The target was the HYR domain of human Sushi repeat-containing protein SRPX.

Target sequence: MEPPRIKCPSVKERIAEPNKLTVRVSWETPEGRDTADGILTDVILKGLPPGSNFPEGDHKIQYTVYDRAENKGTCKFRVKVRV

Starting minibinder sequence: GKSGKKYRLNVFVKGRLIPYYFSTVKELKKILKKEVKLSDKRIKRIIKVFKDYEKNKFPKIFIRFKKDGERYALLIQLAKDEPYPSPKNILND

Backbone model:
Amino acid sequence: MEPPRIKCPSVKERIAEPNKLTVRVSWETPEGRDTADGILTDVILKGLPPGSNFPEGDHKIQYTVYDRAENKGTCKFRVKVRV
Amino acid sequence: GKSGKKYRLNVFVKGRLIPYYFSTVKELKKILKKEVKLSDKRIKRIIKVFKDYEKNKFPKIFIRFKKDGERYALLIQLAKDEPYPSPKNILND
């Protein structure tokens, strides 16, 4: 039995404009996919969501999806901002 | 936020945003069961995610799902933090 699959976006490092302390960073919410269930609708994000104003730092983002059988797929990426 | 409560749960569905305030897992379970009317299975999952959020110091949790043909978004954060600018950004992206 295969767990559901989810692929996180690749987000390039961002540099704030000279007079700003944050950068607004967005991405498309990844979709989970399961051979049996198709596109999965239960999506959990831990971290700052897309469209947030990110301060300087290396911010962990974690997505988790669940299929009907309660199997889960996870992907992680980082949003890196230099100010 | 609400006096004395540590966390805020924002529920977004059908274009409406309804906030709830809580401090404990017991309070969160009650809101999810009685007010949001979620199944025990989904509640168990959300509680596990919330405990991980507390332990690992994530800034927020967003949970998106469908129930009865409607799209839901749940946002948990500290009650004292500024609200995330709009849950609609999550639902409409």
């Amino acid at each position: 039995m295969e767990p559901p699959r989810i692929k996180c976006p690749s987000v390039k490092e961002r540099i704030a404009e000279p007079n700003k302390l944050t950068v607004r960073v967005s991405w498309e919410t990844p979709e989970g996919r399961d051979t049996a269930d198709g596109i999965l609708t239960d999506v959990i994000l831990k971290g700052l969501p897309p469209g947030s104003n990110f301060p300087e730092g290396d911010h962990k983002i974690q997505y988790t999806v669940y299929d009907r059988a309660e199997n889960k797929g996870t992907c992680k990426f980082r949003v890196k901002v230099r100010v | 936020g609400k006096s004395g409560k540590k966390y805020r749960l924002n529920v977004f569905v059908k274009g409406r945003l309804i906030p709830y305030y809580f401090s404990t897992v017991k309070e969160l379970k009650k809101i999810l069961k009685k007010e949001v009317k979620l199944s025990d299975k989904r509640i168990k999952r959300i509680i596990k995610v919330f405990k991980d959020y507390e332990k690992n110091k994530f800034p927020k949790i967003f949970i998106r799902f469908k129930k009865d043909g409607e799209r839901y978004a749940l946002l948990i954060q500290l009650a004292k933090d500024e609200p995330y600018p709009s849950p609609k950004n999550i639902l409409n992206d």

All structures, and every judgment of whether a mutation strengthened, weakened or preserved binding, were computed rather than measured.

The first design put valine in place of binder Phe62, a strand residue that lay against target Leu45 and shared a backbone hydrogen bond with it. Taken on its own, the mutation was predicted to favor binding strongly, and this became the best design so far. Val62 kept both interactions. Valine's preference for strands may have helped, but the contacts did not explain so large a gain.

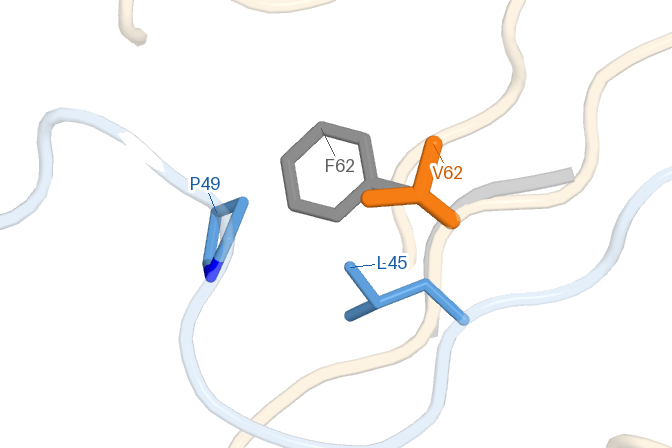
Valine (orange) in place of binder Phe62 (gray), with target Leu45 and Pro49 in blue. In every panel, a dashed line is a polar contact in that particular model; a bond that most other predictions lack is treated as absent in the text.

Next came aspartate in place of binder Lys60, whose backbone bonded to target Gly47, and asparagine in place of Phe65, which grazed target Thr41 and Asp42. The computed verdict was strongly destabilizing for binding, and both were dropped. The binder could not be placed reliably on the target, so neither mutation could be singled out.

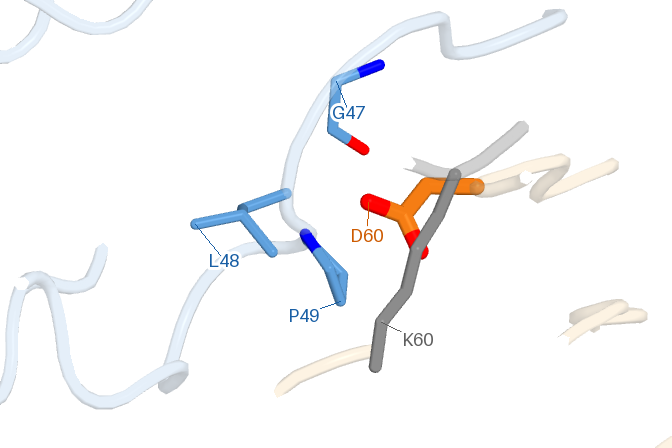
Aspartate in place of binder Lys60, with target Gly47, Leu48 and Pro49.

Tryptophan in place of binder Phe58, a loop residue resting on target Lys46, was paired with phenylalanine in place of Val62, opposite target Leu45. Per the model, the pair probably did not alter affinity, and it was not kept. Trp58 spread across target Lys46, Gly47, Lys60 and Gln62, while Phe62 retained the strand pairing. The broader loop contact may have offset the return to phenylalanine.

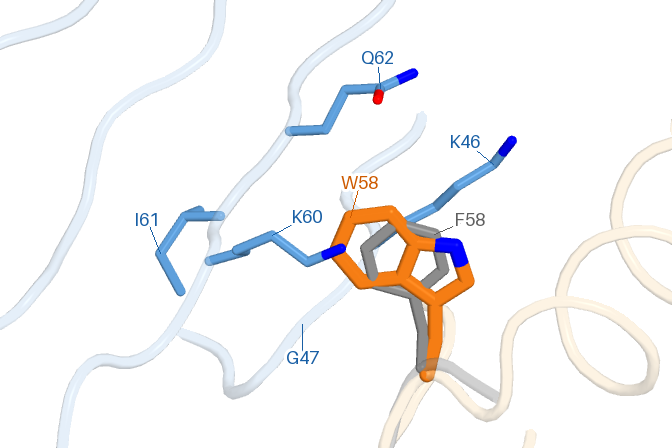
Tryptophan in place of binder Phe58, with target Lys46, Gly47, Lys60 and Gln62.

Phenylalanine went in place of binder Arg64, a strand residue hydrogen-bonded to target Thr29 and, backbone to backbone, to target Val43. By itself, this appeared to favor binding in the model and was carried forward. Phe64 gave up the Thr29 bond, kept the backbone pairing and packed against Val43. That nonpolar side chain probably suited an aromatic neighbor better than a charged one.

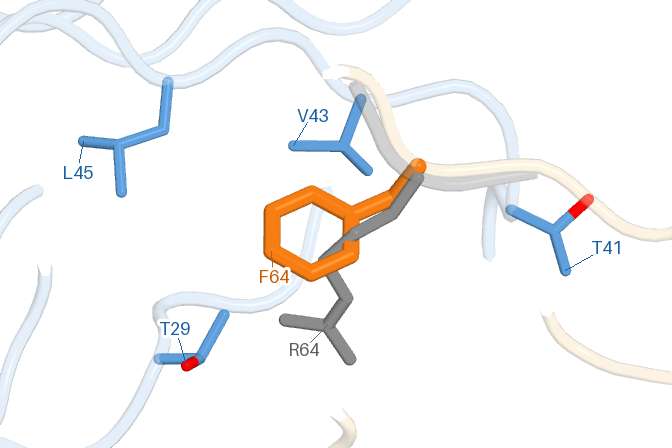
Phenylalanine in place of binder Arg64, with target Thr29, Thr41, Val43 and Leu45.

Another design had lysine in place of binder Pro59, which sat against the target loop at Gly47 and Leu48. The predicted verdict was destabilizing for binding, so proline stayed. Lys59 touched Leu48 but no longer Gly47, suggesting that proline's rigid ring had helped the two loops fit together.

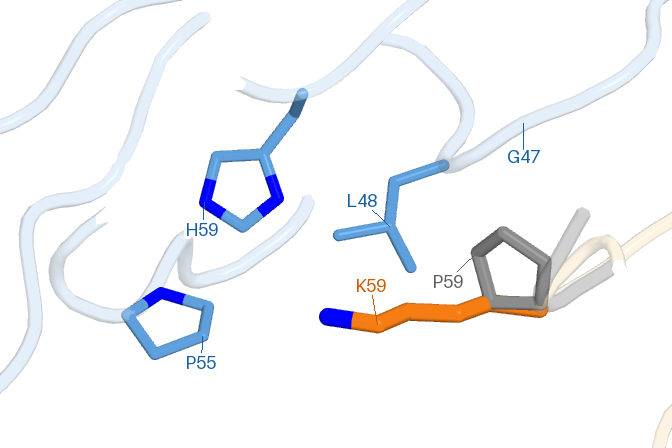
Lysine in place of binder Pro59, with target Gly47 and Leu48.

Alanine was tried in place of binder Val62, which by then touched target Leu45 and Pro49. According to the model, this probably left affinity unchanged, and valine was retained. Ala62 lost the side-chain packing but preserved the backbone bond to Leu45, which may have been the more important interaction.

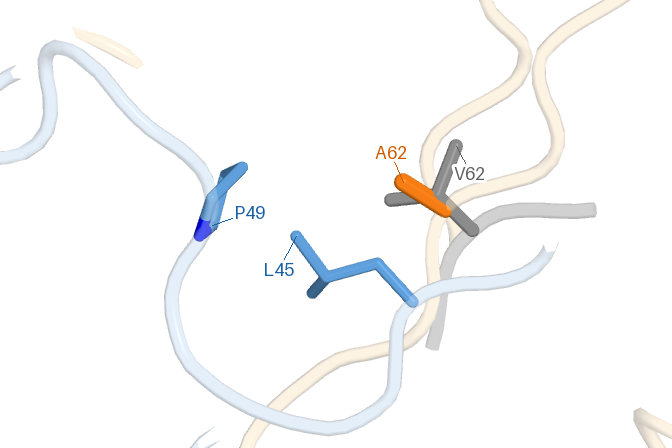
Alanine in place of binder Val62, with target Leu45 and Pro49.

The next mutation was threonine in place of binder Pro85, a loop residue lying on target Ser52. Alone, it appeared binding-neutral in the prediction and was set aside. Thr85 found no lasting partner on the target, so the Ser52 contact seemed dispensable.

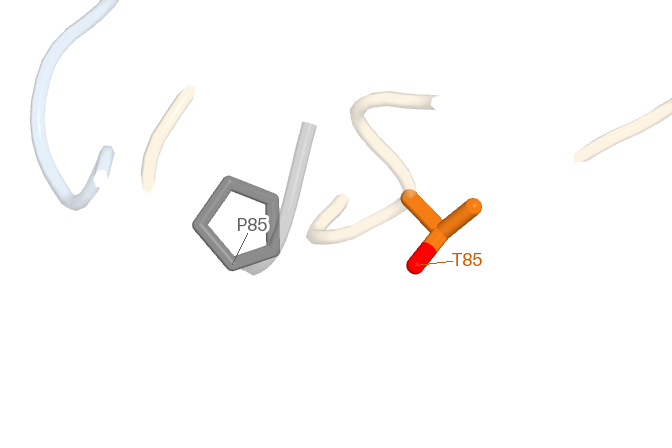
Threonine in place of binder Pro85, with the old binder laid onto the new pose and no target residue near enough to draw.

One design combined glutamate in place of binder Val49, a helix residue touching target Ile44, with asparagine in place of the terminal Asp93, which had no persistent contact. The computed verdict was stabilizing for binding, and both joined the best design so far. Glu49 lay against target Ile44, Lys46 and Tyr66, forming a salt bridge with the lysine and a hydrogen bond with the tyrosine. Asn93 only brushed target Thr29. Glutamate looked well matched to this partly polar patch, but the gain could be credited only to the pair.

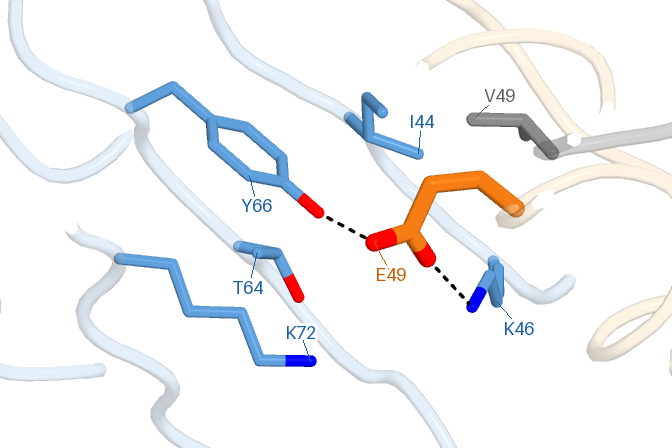
Glutamate in place of binder Val49, with target Ile44, Lys46 and Tyr66.

Tyrosine went in place of binder Arg45, a helix residue that touched target Tyr66 and formed salt bridges with target Asp42 and Glu70. Per the model, affinity probably did not change, and arginine stayed. Tyr45 hydrogen-bonded to Asp42 and packed against it and target Ile44 and Tyr66, while binder Lys44 took over the bridge to Glu70. These replacements plausibly balanced the losses.

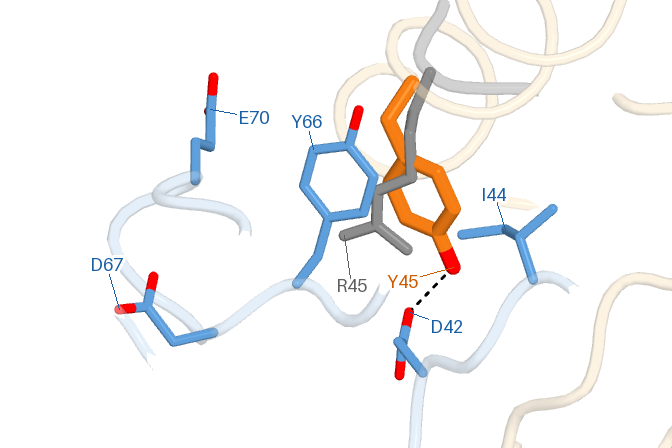
Tyrosine in place of binder Arg45, with target Asp42, Ile44, Tyr66 and Glu70.

Valine in place of binder Glu49, which engaged target Ile44, Lys46 and Tyr66, came with tryptophan in place of Phe58, which touched target Lys46 and Lys60. Taken together, they were predicted to be binding-neutral and were not adopted. Val49 reached only Ile44, while Trp58 added target Gly47. Either tryptophan compensated, or glutamate's polar bonds contributed less than their appearance suggested.

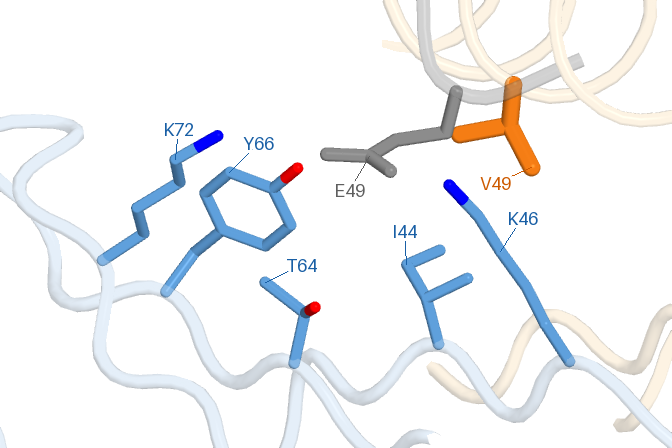
Valine in place of binder Glu49, with target Ile44, Lys46 and Tyr66.

Arginine was then put in place of binder Phe58, whose ring rested on target Lys46 and Lys60. The modelled verdict was destabilizing for binding, and phenylalanine remained. Arg58 lost contact with target Lys60 and brought its positive charge close to Lys46. Repulsion was a likely cost, since a neutral ring can lie along a lysine's carbon chain without that penalty.

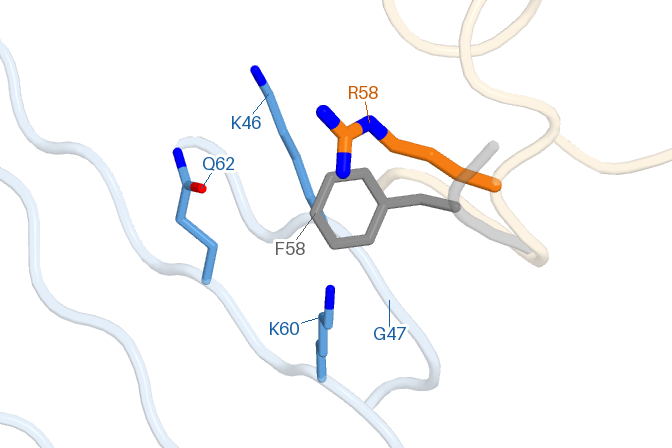
Arginine in place of binder Phe58, with target Lys46 and Lys60.

Threonine in place of binder Phe58, beside the same two target lysines, was combined with tyrosine in place of Asn93, which lightly touched target Thr29. The model indicated that affinity was probably unaltered, and neither was kept. Thr58 held only target Lys46, whereas Tyr93 lay against target Thr29, Pro30 and Val43 and hydrogen-bonded to the target backbone at Pro30 and Gly32. Gains at the terminus may have masked a loss in the loop.

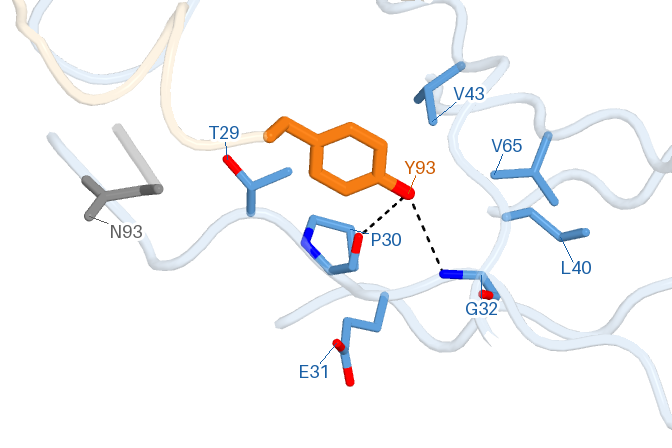
Tyrosine in place of binder Asn93, with target Thr29, Pro30, Gly32 and Val43 and the old binder laid onto the new pose.

Lysine went in place of binder Glu49, the partner of target Ile44, Lys46 and Tyr66. Taken on its own, the charge reversal appeared binding-neutral in the model, and glutamate stayed. Lys49 lost the salt bridge and hydrogen bond but still packed against Ile44 and Tyr66. Reaching those two residues may therefore have mattered more than charge.

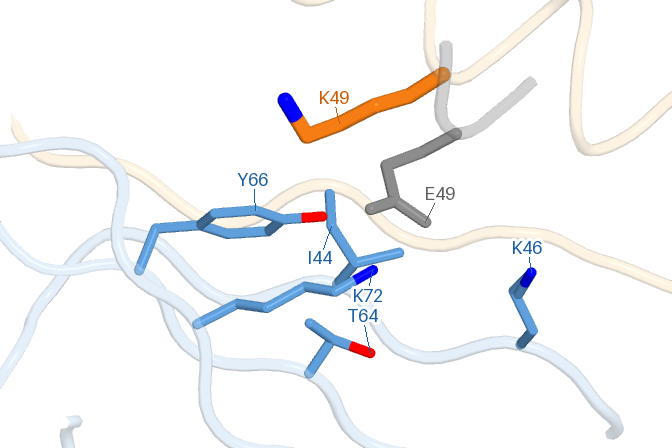
Lysine in place of binder Glu49, with target Ile44, Lys46 and Tyr66.

The next design put tryptophan in place of binder Val62 and aspartate in place of Phe64, strand residues paired with target Leu45 and Val43, respectively. The predicted verdict was destabilizing for binding, and both were discarded. The backbone bonds survived and Trp62 added target Pro49, but Asp64 lost the packing against Val43 and sat near the negative charge of target Glu31. That repulsion, the lost packing or tryptophan's bulk could each have contributed.

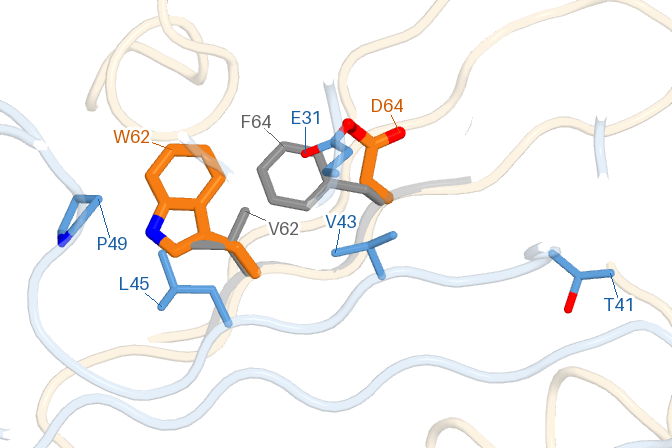
Tryptophan in place of binder Val62 and aspartate in place of Phe64, with target Glu31, Val43, Leu45 and Pro49.

Alanine went in place of both binder Phe58, which touched target Lys46 and Lys60, and binder Val62, which touched target Leu45. Per the model, this probably lowered affinity, and the best design so far was unchanged. Ala58 only skimmed target Lys46 and Gly47, and Ala62 kept just its backbone bond. Because Ala62 alone had been tolerated in an earlier design, losing the ring was the likelier cause, although the two losses may have compounded.

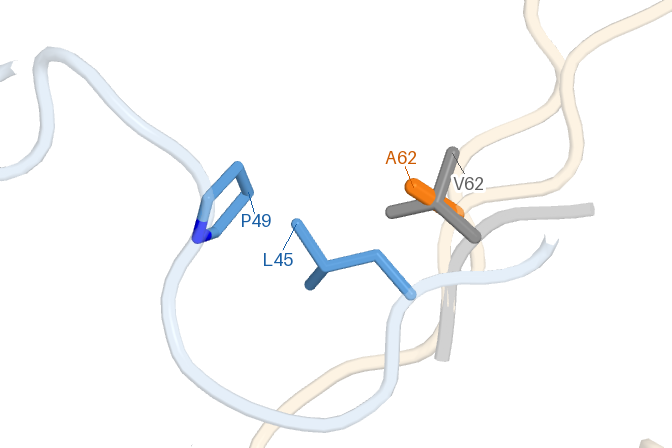
Alanine in place of binder Val62, with target Leu45 and Pro49.

Tyrosine was tried in place of binder Lys60, which lay against target Leu48 and Pro49 and shared a backbone bond with target Gly47. In isolation, it was predicted to be binding-neutral and was not retained. Tyr60 preserved these interactions and also packed against Gly47. Either long side chain could apparently cover this loop while the backbone supplied the bond.

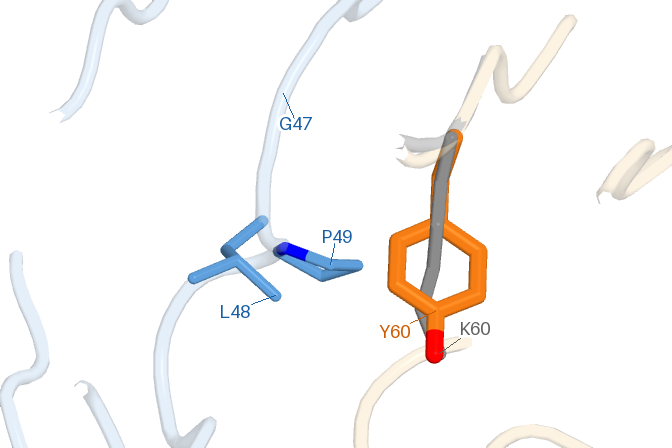
Tyrosine in place of binder Lys60, with target Gly47, Leu48 and Pro49.

Arginine in place of binder Asp52, a helix residue salt-bridged to target Lys46, was joined by phenylalanine in place of Ile63, a strand residue touching target Ile44. The computed verdict was neutral for binding, and neither was carried forward. Arg52 lost the bridge and approached the positive charge of target Lys72, while Phe63 stayed on Ile44. A new bridge between binder Lys41 and target Glu70 may have compensated, but the contacts gave no clear explanation.

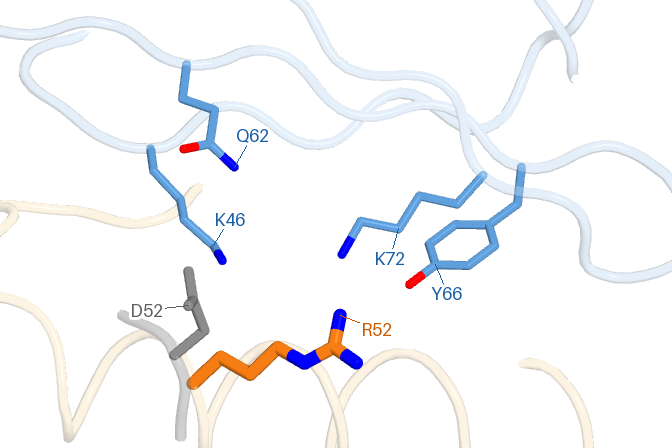
Arginine in place of binder Asp52, with target Lys46 and Lys72.

Leucine went in place of binder Ile90, a helix residue with no consistent target contact in the best design so far. By the model's estimate, affinity probably did not shift, and isoleucine stayed. Leu90 reached target Pro49, but this added nonpolar contact seemed to count for little.

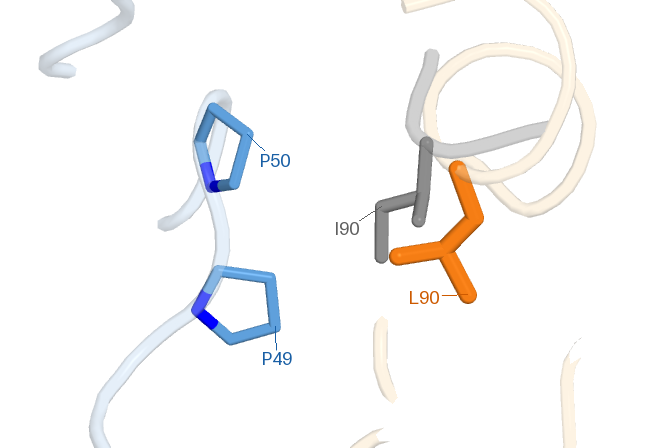
Leucine in place of binder Ile90, with target Pro49 and Pro50.

Methionine was put in place of binder Arg45, which bridged to target Asp42 and Glu70 and leaned on target Tyr66. Taken alone, it appeared binding-neutral in the prediction and was not kept. Met45 made no salt bridges but packed against target Ile44 and Tyr66. As with tyrosine at this position, packing seemed able to stand in for charge pairing.

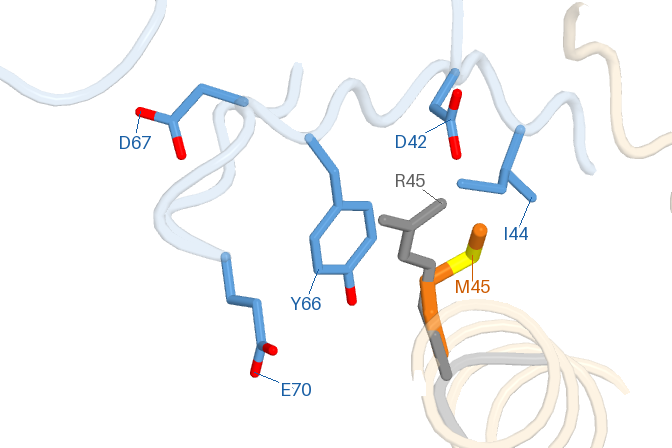
Methionine in place of binder Arg45, with target Asp42, Ile44, Tyr66 and Glu70.

The best design overall carried valine in place of Phe62, phenylalanine in place of Arg64, glutamate in place of Val49 and asparagine in place of Asp93. Its predicted binding ranked far above that of the starting design, and its interface was modelled with confidence.

Final sequence: GKSGKKYRLNVFVKGRLIPYYFSTVKELKKILKKEVKLSDKRIKRIIKEFKDYEKNKFPKIVIFFKKDGERYALLIQLAKDEPYPSPKNILNN

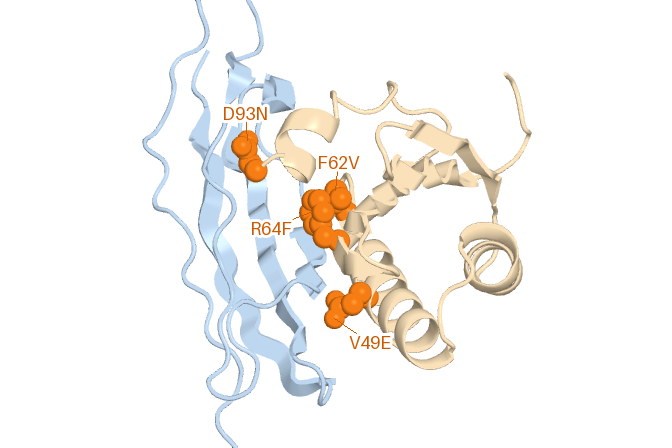
The whole final complex, with the target pale blue, the binder pale orange and the side chains that differ from the start as orange spheres.

Overall, the predictions favored a binder whose backbone at positions 60, 62 and 64 paired with target Gly47, Leu45 and Val43. Along that stretch they favored a small nonpolar side chain, valine or alanine, at binder position 62 and phenylalanine at 64, while 60 accepted lysine or tyrosine. In the preceding binder loop they favored proline at 59 and an uncharged, preferably aromatic, residue at 58 against target Lys46. On the binder helix, positions 45 and 49 seemed suited to side chains long enough to reach the target's Ile44 and Tyr66 patch, with no particular charge required.

The predictions argued against arginine at binder position 58, lysine at 59, and trimming both 58 and 62 to alanine. They also disfavored tryptophan at 62 combined with aspartate at 64 and, most strongly, aspartate at 60 combined with asparagine at 65.